# Designing a minibinder for dTDP-4-dehydrorhamnose 3,5-epimerase

Target, dTDP-4-dehydrorhamnose 3,5-epimerase: MNIIDTALPDVKILKPQVFKDGRGFFMETFRDGWFKENIADCSFVQENHSKSGKGVLRGLHYQTENTQGKLVRVVVGEVFDVAVDMREGSPTFGKWTGATLSAQNQYQLWIPEGFAHGFYVLGDAAEVVYKCTDYYNPKAEHSLIWNDPTVGIDWPLQGEPNLSPKDLAGKVLAEAVTFG

Starting binder: VSDDDDPNSPAGRRARIADRVRRLFIRYLEQALAELREGEAAGDRERNRAIMREVLRRYRLVQKFLRELAQ

Predicted complex (target, then binder):
């Protein structure tokens, strides 16, 4: 497992070792002891799987109660995956980083607590699987608007993005609930 | 007393949002300046040109938002 730094010190790209032969491939995608020692001393309690079509943009999501760290990977297709620092006291508050995650590259993105998460589907579809460090709490879930001008995410758009009504109604950073 | 003077009016709320956006952009510029100083120390001109392109892109986004907010 290789660690690749991002523009945000707390957000990491993880690359598993992939063993290939004429029959296919094998990889260890997660090892709890290694993750606790090298990335974050946390426990994952939930795992979600989504499928999203062409042009779908989901996010940016965070929870102010049951705050989640997320370990994100793509099992089918390709996404541009994004984290935004929502911790107002942080030296990187309001900064973002992104990574291309795909079935081909097997990159994973570690998104700590206090960050908002979203992704944009590249190509025809993507299936995203992610582990969470706490349970989904819809009453504490918020959306940061995907095109906030002060965050300024440089999405690799391939046309008009397709968002849910909730995500279209996301708050600009100037109005968003933040972590102190 | 006009709508512009009432902090609880729609115009007052837009003024508060605009002020917060400008302060957040200043904070971004402070972060960008620190990065430019690192690039100068390292002699990395390509990195600094990329930083300046992003500063301009971000400025255009902020100005567009502020114009639309004022409408």

The site is mostly loops, spanning target residues Glu88 to Phe93, Pro149 to Asp154 and Val172 to Glu175, plus a strand from Gly94 to Trp96. The 71-residue binder meets it with two helices. Every change is in the binder, and every residue numbered 88 or higher belongs to the target. All structures and outcomes here are computed predictions, untested by experiment.

## Candidate 1

Q: What do Val21Asn and Arg27Tyr in helix 1 do together with Val62Leu in helix 2?

A: They are predicted to weaken binding greatly, and the model finds no reliable placement for the binder. In the starting design, the valines rest against target Thr150 and Pro149, while Arg27 lies against Phe93 and hydrogen-bonds to the backbone of Glu88 and Ser90. Tyrosine probably cannot reproduce those bonds, but any of the changes could be responsible.

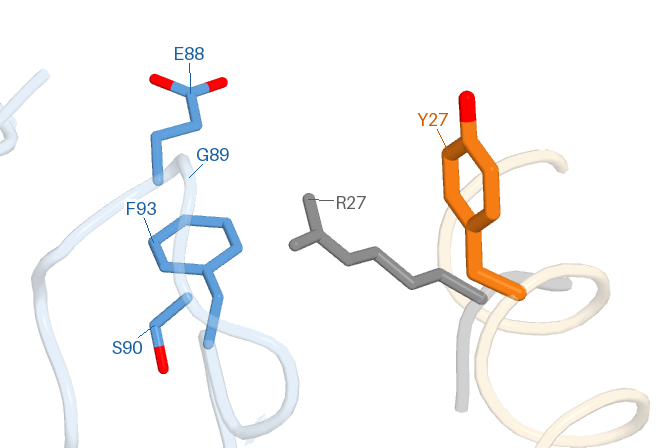
Arg27Tyr is overlaid on the earlier pose near target Glu88, Ser90 and Phe93, with the old side chain gray, the new one orange and the target blue. In every panel, a dashed line is a polar contact in that particular model; the text counts only contacts that most of the models share.

## Candidate 2

Q: How does the starting design fare with Leu24Phe, Arg27Glu, Leu61Tyr and Val62Arg?

A: Predicted binding is sharply reduced, with no dependable bound structure. Leu24 normally nestles among target Phe93, Thr150, Leu173 and Ala174, and Leu61 and Val62 cover Pro149. Larger side chains may crowd these spots, and glutamate cannot donate Arg27's hydrogen bonds. These effects cannot be separated.

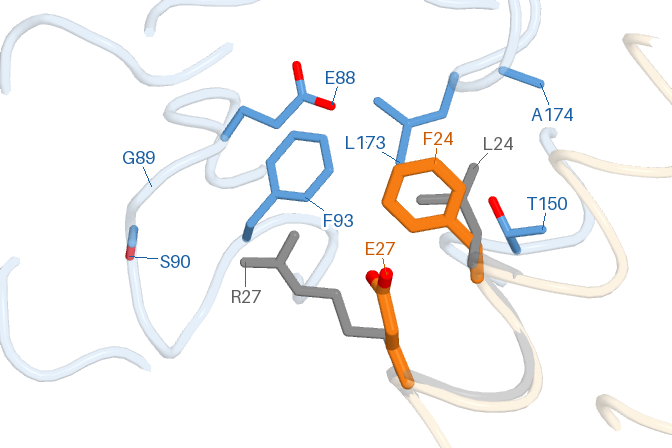
Leu24Phe and Arg27Glu are overlaid on the earlier pose near target Glu88, Ser90, Phe93, Thr150, Leu173 and Ala174.

## Candidate 3

Q: What follows from Ile17Tyr, Arg27Leu and Glu35Gln, all in helix 1?

A: This is a much poorer predicted binder, and its position is uncertain. Leucine cannot make Arg27's bonds to the target backbone, glutamine lacks the charge for Glu35's salt bridge with target Lys95, and tyrosine adds bulk where Ile17 meets Glu175. Each is a plausible cost.

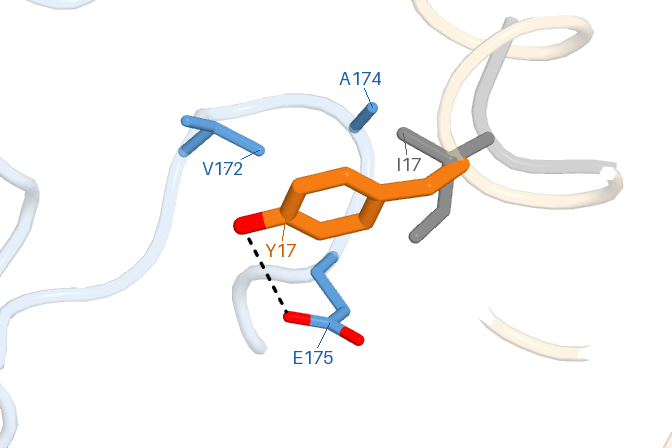
Ile17Tyr is shown with target Val172, Ala174 and Glu175.

## Candidate 4

Q: What is the effect of Leu24Val alone?

A: It is predicted to weaken binding severely, leaving no trustworthy pose. Valine is also hydrophobic, but it is shorter and branches nearer the backbone. It probably cannot reach across target Phe93, Thr150, Leu173 and Ala174 as leucine does to engage all the loop segments at once.

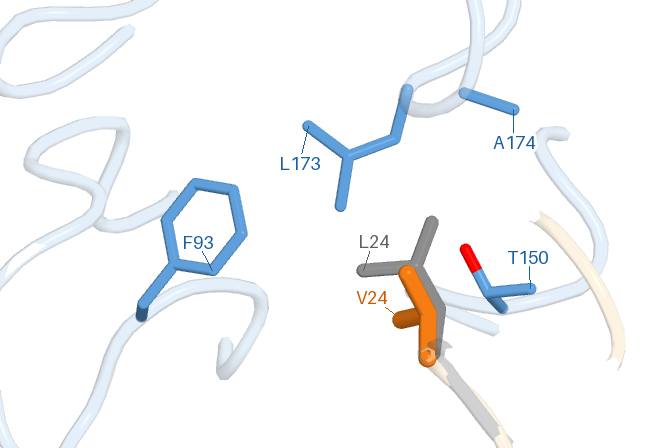
Leu24Val is overlaid on the earlier pose among target Phe93, Thr150, Leu173 and Ala174.

## Candidate 5

Q: How does Phe65Ile, in helix 2, affect the design?

A: Predicted binding is greatly reduced, and the binder no longer docks convincingly. Phe65 lies against target Pro149 and Val172. Aromatic rings stack well on proline, and the smaller, branched isoleucine probably fails to cover this patch.

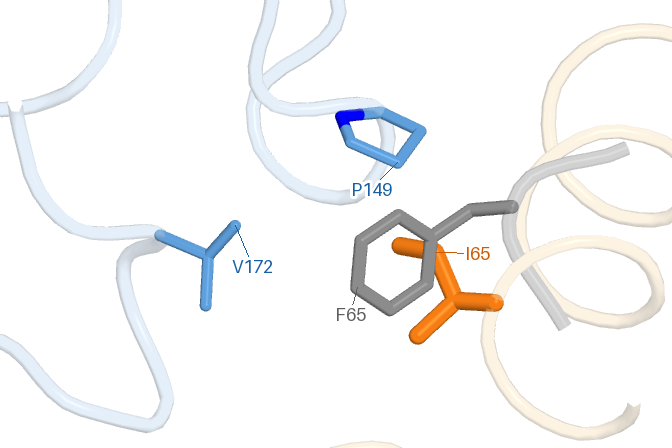
Phe65Ile is shown with target Pro149 and Val172.

## Candidate 6

Q: What happens with Ile17Val, Gln31Asn, Glu54Asp and Phe65Tyr?

A: Predicted binding is essentially unchanged, so the starting design remains the best design so far. Val17 still meets target Glu175, and Tyr65 keeps a ring against Pro149 and Val172. The shorter Asn31 touches Lys95 but loses the hydrogen bond to Pro91's backbone. Asp54 gives up a faint contact with Gly152, and Arg27 loses its bond to Glu88. The set is tolerated, although opposing effects could cancel.

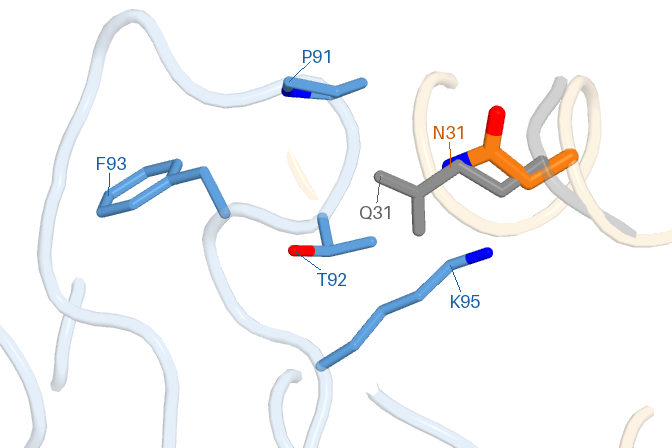
Gln31Asn is shown with target Pro91, Thr92, Phe93 and Lys95.

## Candidate 7

Q: What does Tyr28Arg do in helix 1?

A: It is predicted to strengthen binding, and this becomes the best design so far. Tyrosine has no consistent partner, whereas arginine lies along target Gly94 and Lys95. Nearby, Gln31 trades its Lys95 contact for a hydrogen bond to Phe93's backbone, while Arg58 loses its bond to Val151 and its close contact with Gly152. Arginine's long, flexible chain probably helps by reaching surface that the ring leaves unused.

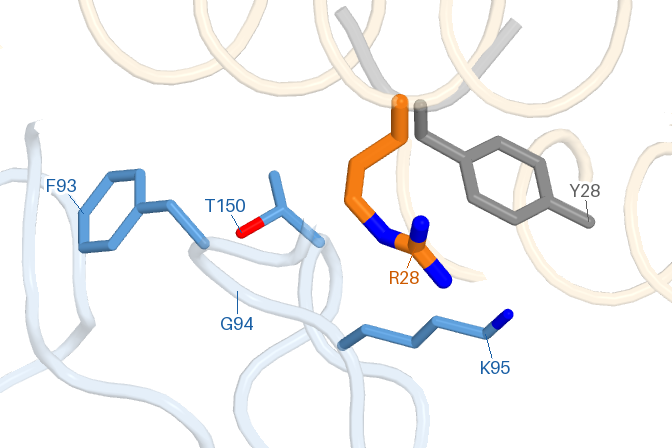
Tyr28Arg is shown with target Phe93, Gly94, Lys95 and Thr150.

## Candidate 8

Q: With Arg28 in place, what comes of Asn8Asp in a loop and Arg16Ala and Val21Thr in helix 1?

A: The result is a better predicted binder, and all three changes are carried forward. Positions 8 and 16 have no lasting target contact before or after, and Thr21 only grazes Thr150 and Ala174, as valine does. Arg13 even loses its salt bridge with Glu175. The contacts do not explain the gain.

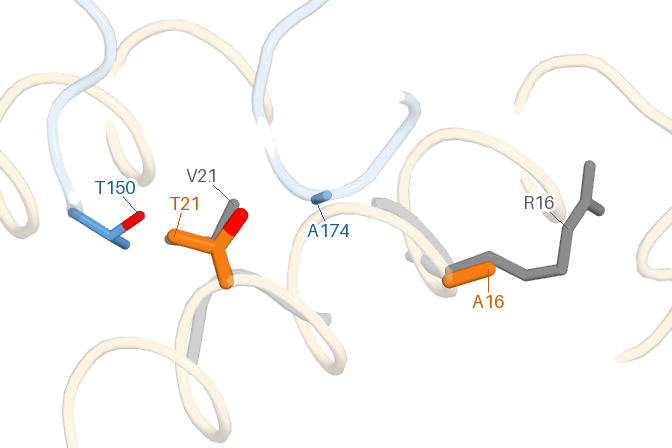
Val21Thr and Arg16Ala are shown with target Thr150 and Ala174.

## Candidate 9

Q: How does the best design so far respond to Arg20Ser?

A: Predicted binding drops steeply, and no reliable complex emerges, so Arg20 stays. In the best design so far, this helix 1 arginine forms a salt bridge with target Glu88 and rests against Ala174. Serine, short and uncharged, probably can do neither.

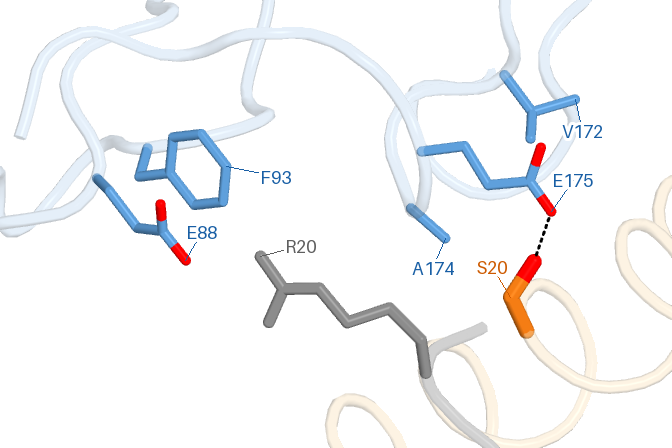
Arg20Ser is shown with target Glu88, Phe93, Val172, Ala174 and Glu175.

## Candidate 10

Q: What does Leu61Arg do on its own?

A: It is predicted to weaken binding and is not kept. Arg61 retains leucine's contact with target Pro149, adds hydrogen bonds to the backbone of Gly152 and Ile153, and forms a salt bridge with Asp154. Arg57 also pairs with Asp154, Arg58 bonds to Thr150, and Gln31 regains Lys95.

However, Arg57 loses its bond to Gly152, and Arg28 loses the backbone bonds to Thr150 and Val151 that it makes in the best design so far. Arginines at 57, 58 and 61 may be crowding one loop and displacing useful contacts.

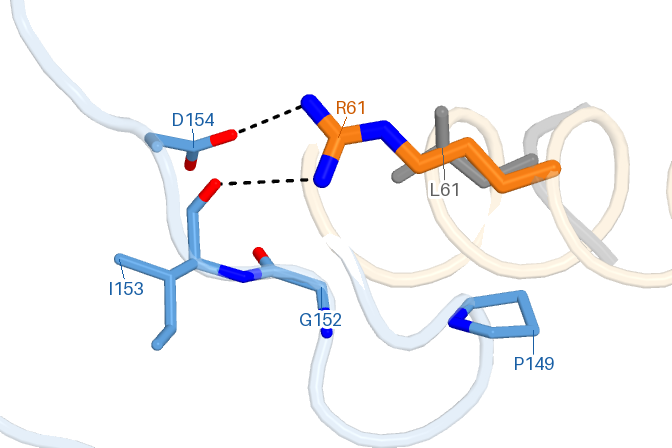
Leu61Arg is shown with target Pro149, Gly152, Ile153 and Asp154.

## Candidate 11

Q: What happens when Leu61Arg comes with Glu54Asp, Arg58Val and Gln63Arg, all in helix 2?

A: Predicted binding is improved, making this the best design so far. Val58 sits against target Thr150, replacing an arginine that only skims the loop. Arg61 touches Pro149 and bonds to Ile153's backbone. The shorter Asp54 no longer holds a negative charge close to Asp154, and position 63 stays off the target. Arg57 gains a salt bridge with Asp154 and Gln31 touches Lys95, while Arg28 loses a bond to Gly94.

Less crowding and less charge repulsion may both help, but no single change can take the credit.

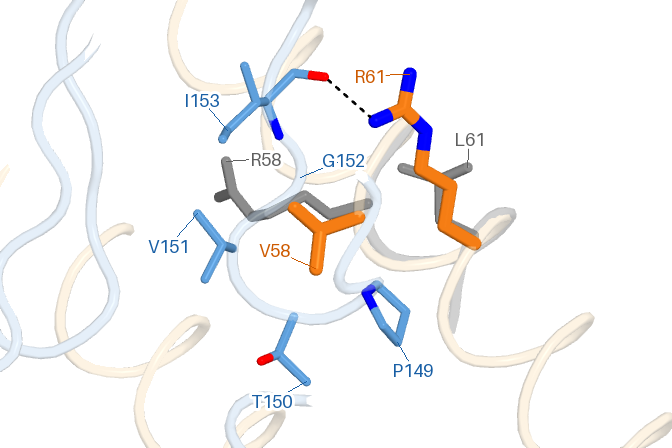
Arg58Val and Leu61Arg are shown with target Pro149, Thr150, Val151, Gly152 and Ile153.

## Candidate 12

Q: What is the result of Arg27Met, Arg28Asn, Glu35Leu and Phe65Met?

A: This candidate is a far poorer predicted binder and is set aside. Met27 still touches target Phe93 but cannot bond to Glu88 or Ser90. Asn28 merely brushes Lys95 and Thr150, losing arginine's backbone bonds, and Leu35 gives up the Lys95 salt bridge. Met65 keeps its contacts with Pro149 and Val172, so the polar losses in helix 1 are the likelier cause.

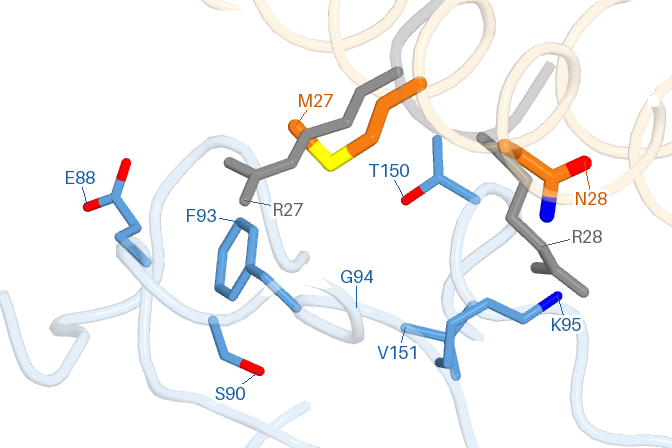
Arg27Met and Arg28Asn are shown with target Glu88, Ser90, Phe93, Lys95, Thr150 and Val151.

## Candidate 13

Q: What does the reversal Arg61Leu do to the best design so far?

A: Predicted binding stays about the same, and Arg61 is retained. Leucine still covers target Pro149, and Arg57 takes over the hydrogen bond to Ile153's backbone. This suggests that the gain in candidate 11 comes from its other changes.

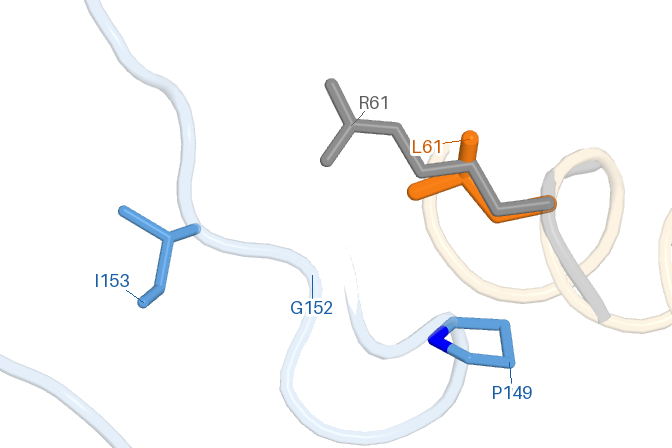
Arg61Leu is shown with target Pro149, Gly152 and Ile153.

## Candidate 14

Q: How do Ile17Phe, Arg20Lys, Arg27Gln and Val62Ile fare together?

A: They are predicted to weaken binding drastically, with no credible docked structure, and are dropped. Lysine keeps Arg20's charge but may pair less well with target Glu88. Glutamine may be too short for Arg27's backbone bonds. Phe17 adds bulk beside Glu175, as Ile62 does beside Pro149 and Thr150. Which matters most is unresolved.

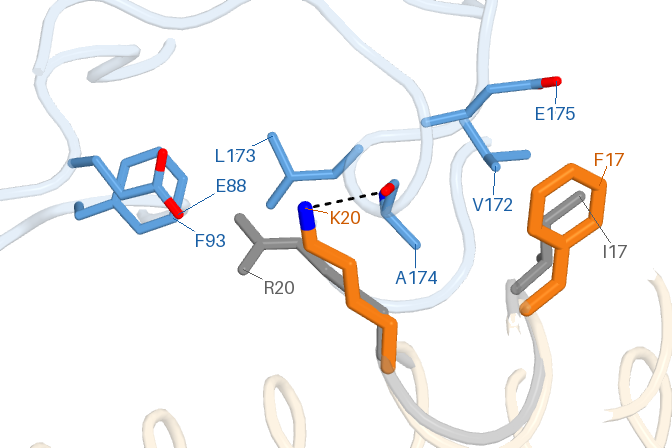
Arg20Lys and Ile17Phe are shown with target Glu88, Phe93, Ala174 and Glu175.

## Candidate 15

Q: What do Arg13Val, Arg27Met and Gln31Met do in helix 1?

A: Predicted binding is reduced, and the changes are not kept. Position 13 is off the target either way. Met27 loses the bonds to Glu88 and Ser90 and hardly reaches Phe93. Met31 lies against Thr92 and Lys95 but loses the bonds to Pro91 and Phe93. Nonpolar contact seems a poor substitute for hydrogen bonds to this loop's backbone.

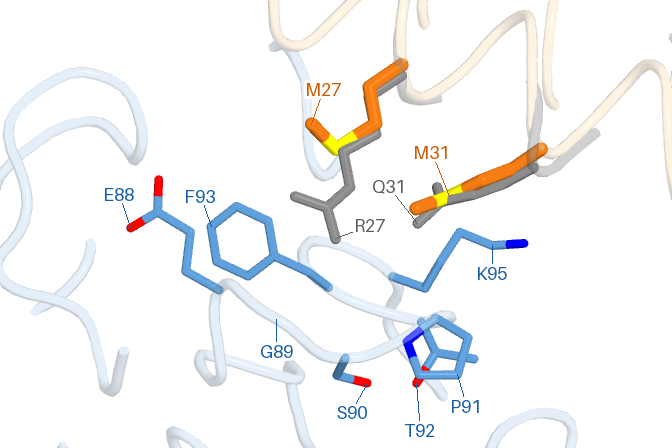
Gln31Met and Arg27Met are shown with target Glu88, Ser90, Pro91, Thr92, Phe93 and Lys95.

## What this target wants

Candidate 11 is the best overall, a much better predicted binder than the starting design, with a confidently modelled interface. It carries Asn8Asp, Arg16Ala, Val21Thr, Tyr28Arg, Glu54Asp, Arg58Val, Leu61Arg and Gln63Arg.

Final binder: VSDDDDPDSPAGRRAAIADRTRRLFIRRLEQALAELREGEAAGDRERNRAIMRDVLRVYRRVRKFLRELAQ

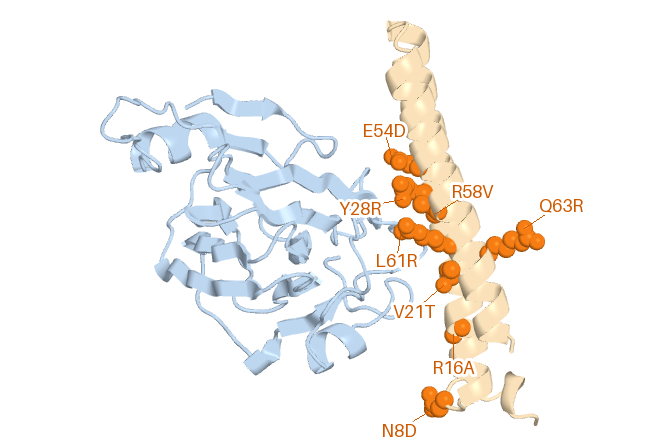
The final complex is shown with the target pale blue, the binder pale orange and side chains that differ from the start as orange spheres.

The predictions favor a well-fitted hydrophobic center, with binder Leu24 among target Phe93, Thr150, Leu173 and Ala174, and a large side chain such as Phe65 over Pro149 and Val172. The favored design also has compact valines at 58 and 62 against the Pro149–Thr150 stretch, and Ile17 beside Glu175. With Val58 present, position 61 accepts leucine or arginine.

Around that center, they favor long polar side chains. Binder Arg20, Glu35 and Arg57 pair with target Glu88, Lys95 and Asp154, respectively, while Arg27, Arg28 and Gln31 hydrogen-bond to the target's backbone. Single changes support Arg20 and Arg28. Every candidate replacing Arg27 is a poorer predicted binder, although each carries other changes too.

The predictions argue against shrinking Arg20, Leu24 or Phe65, replacing backbone hydrogen bonds with nonpolar contacts, and adding Arg61 alone while Arg57 and Arg58 are both present.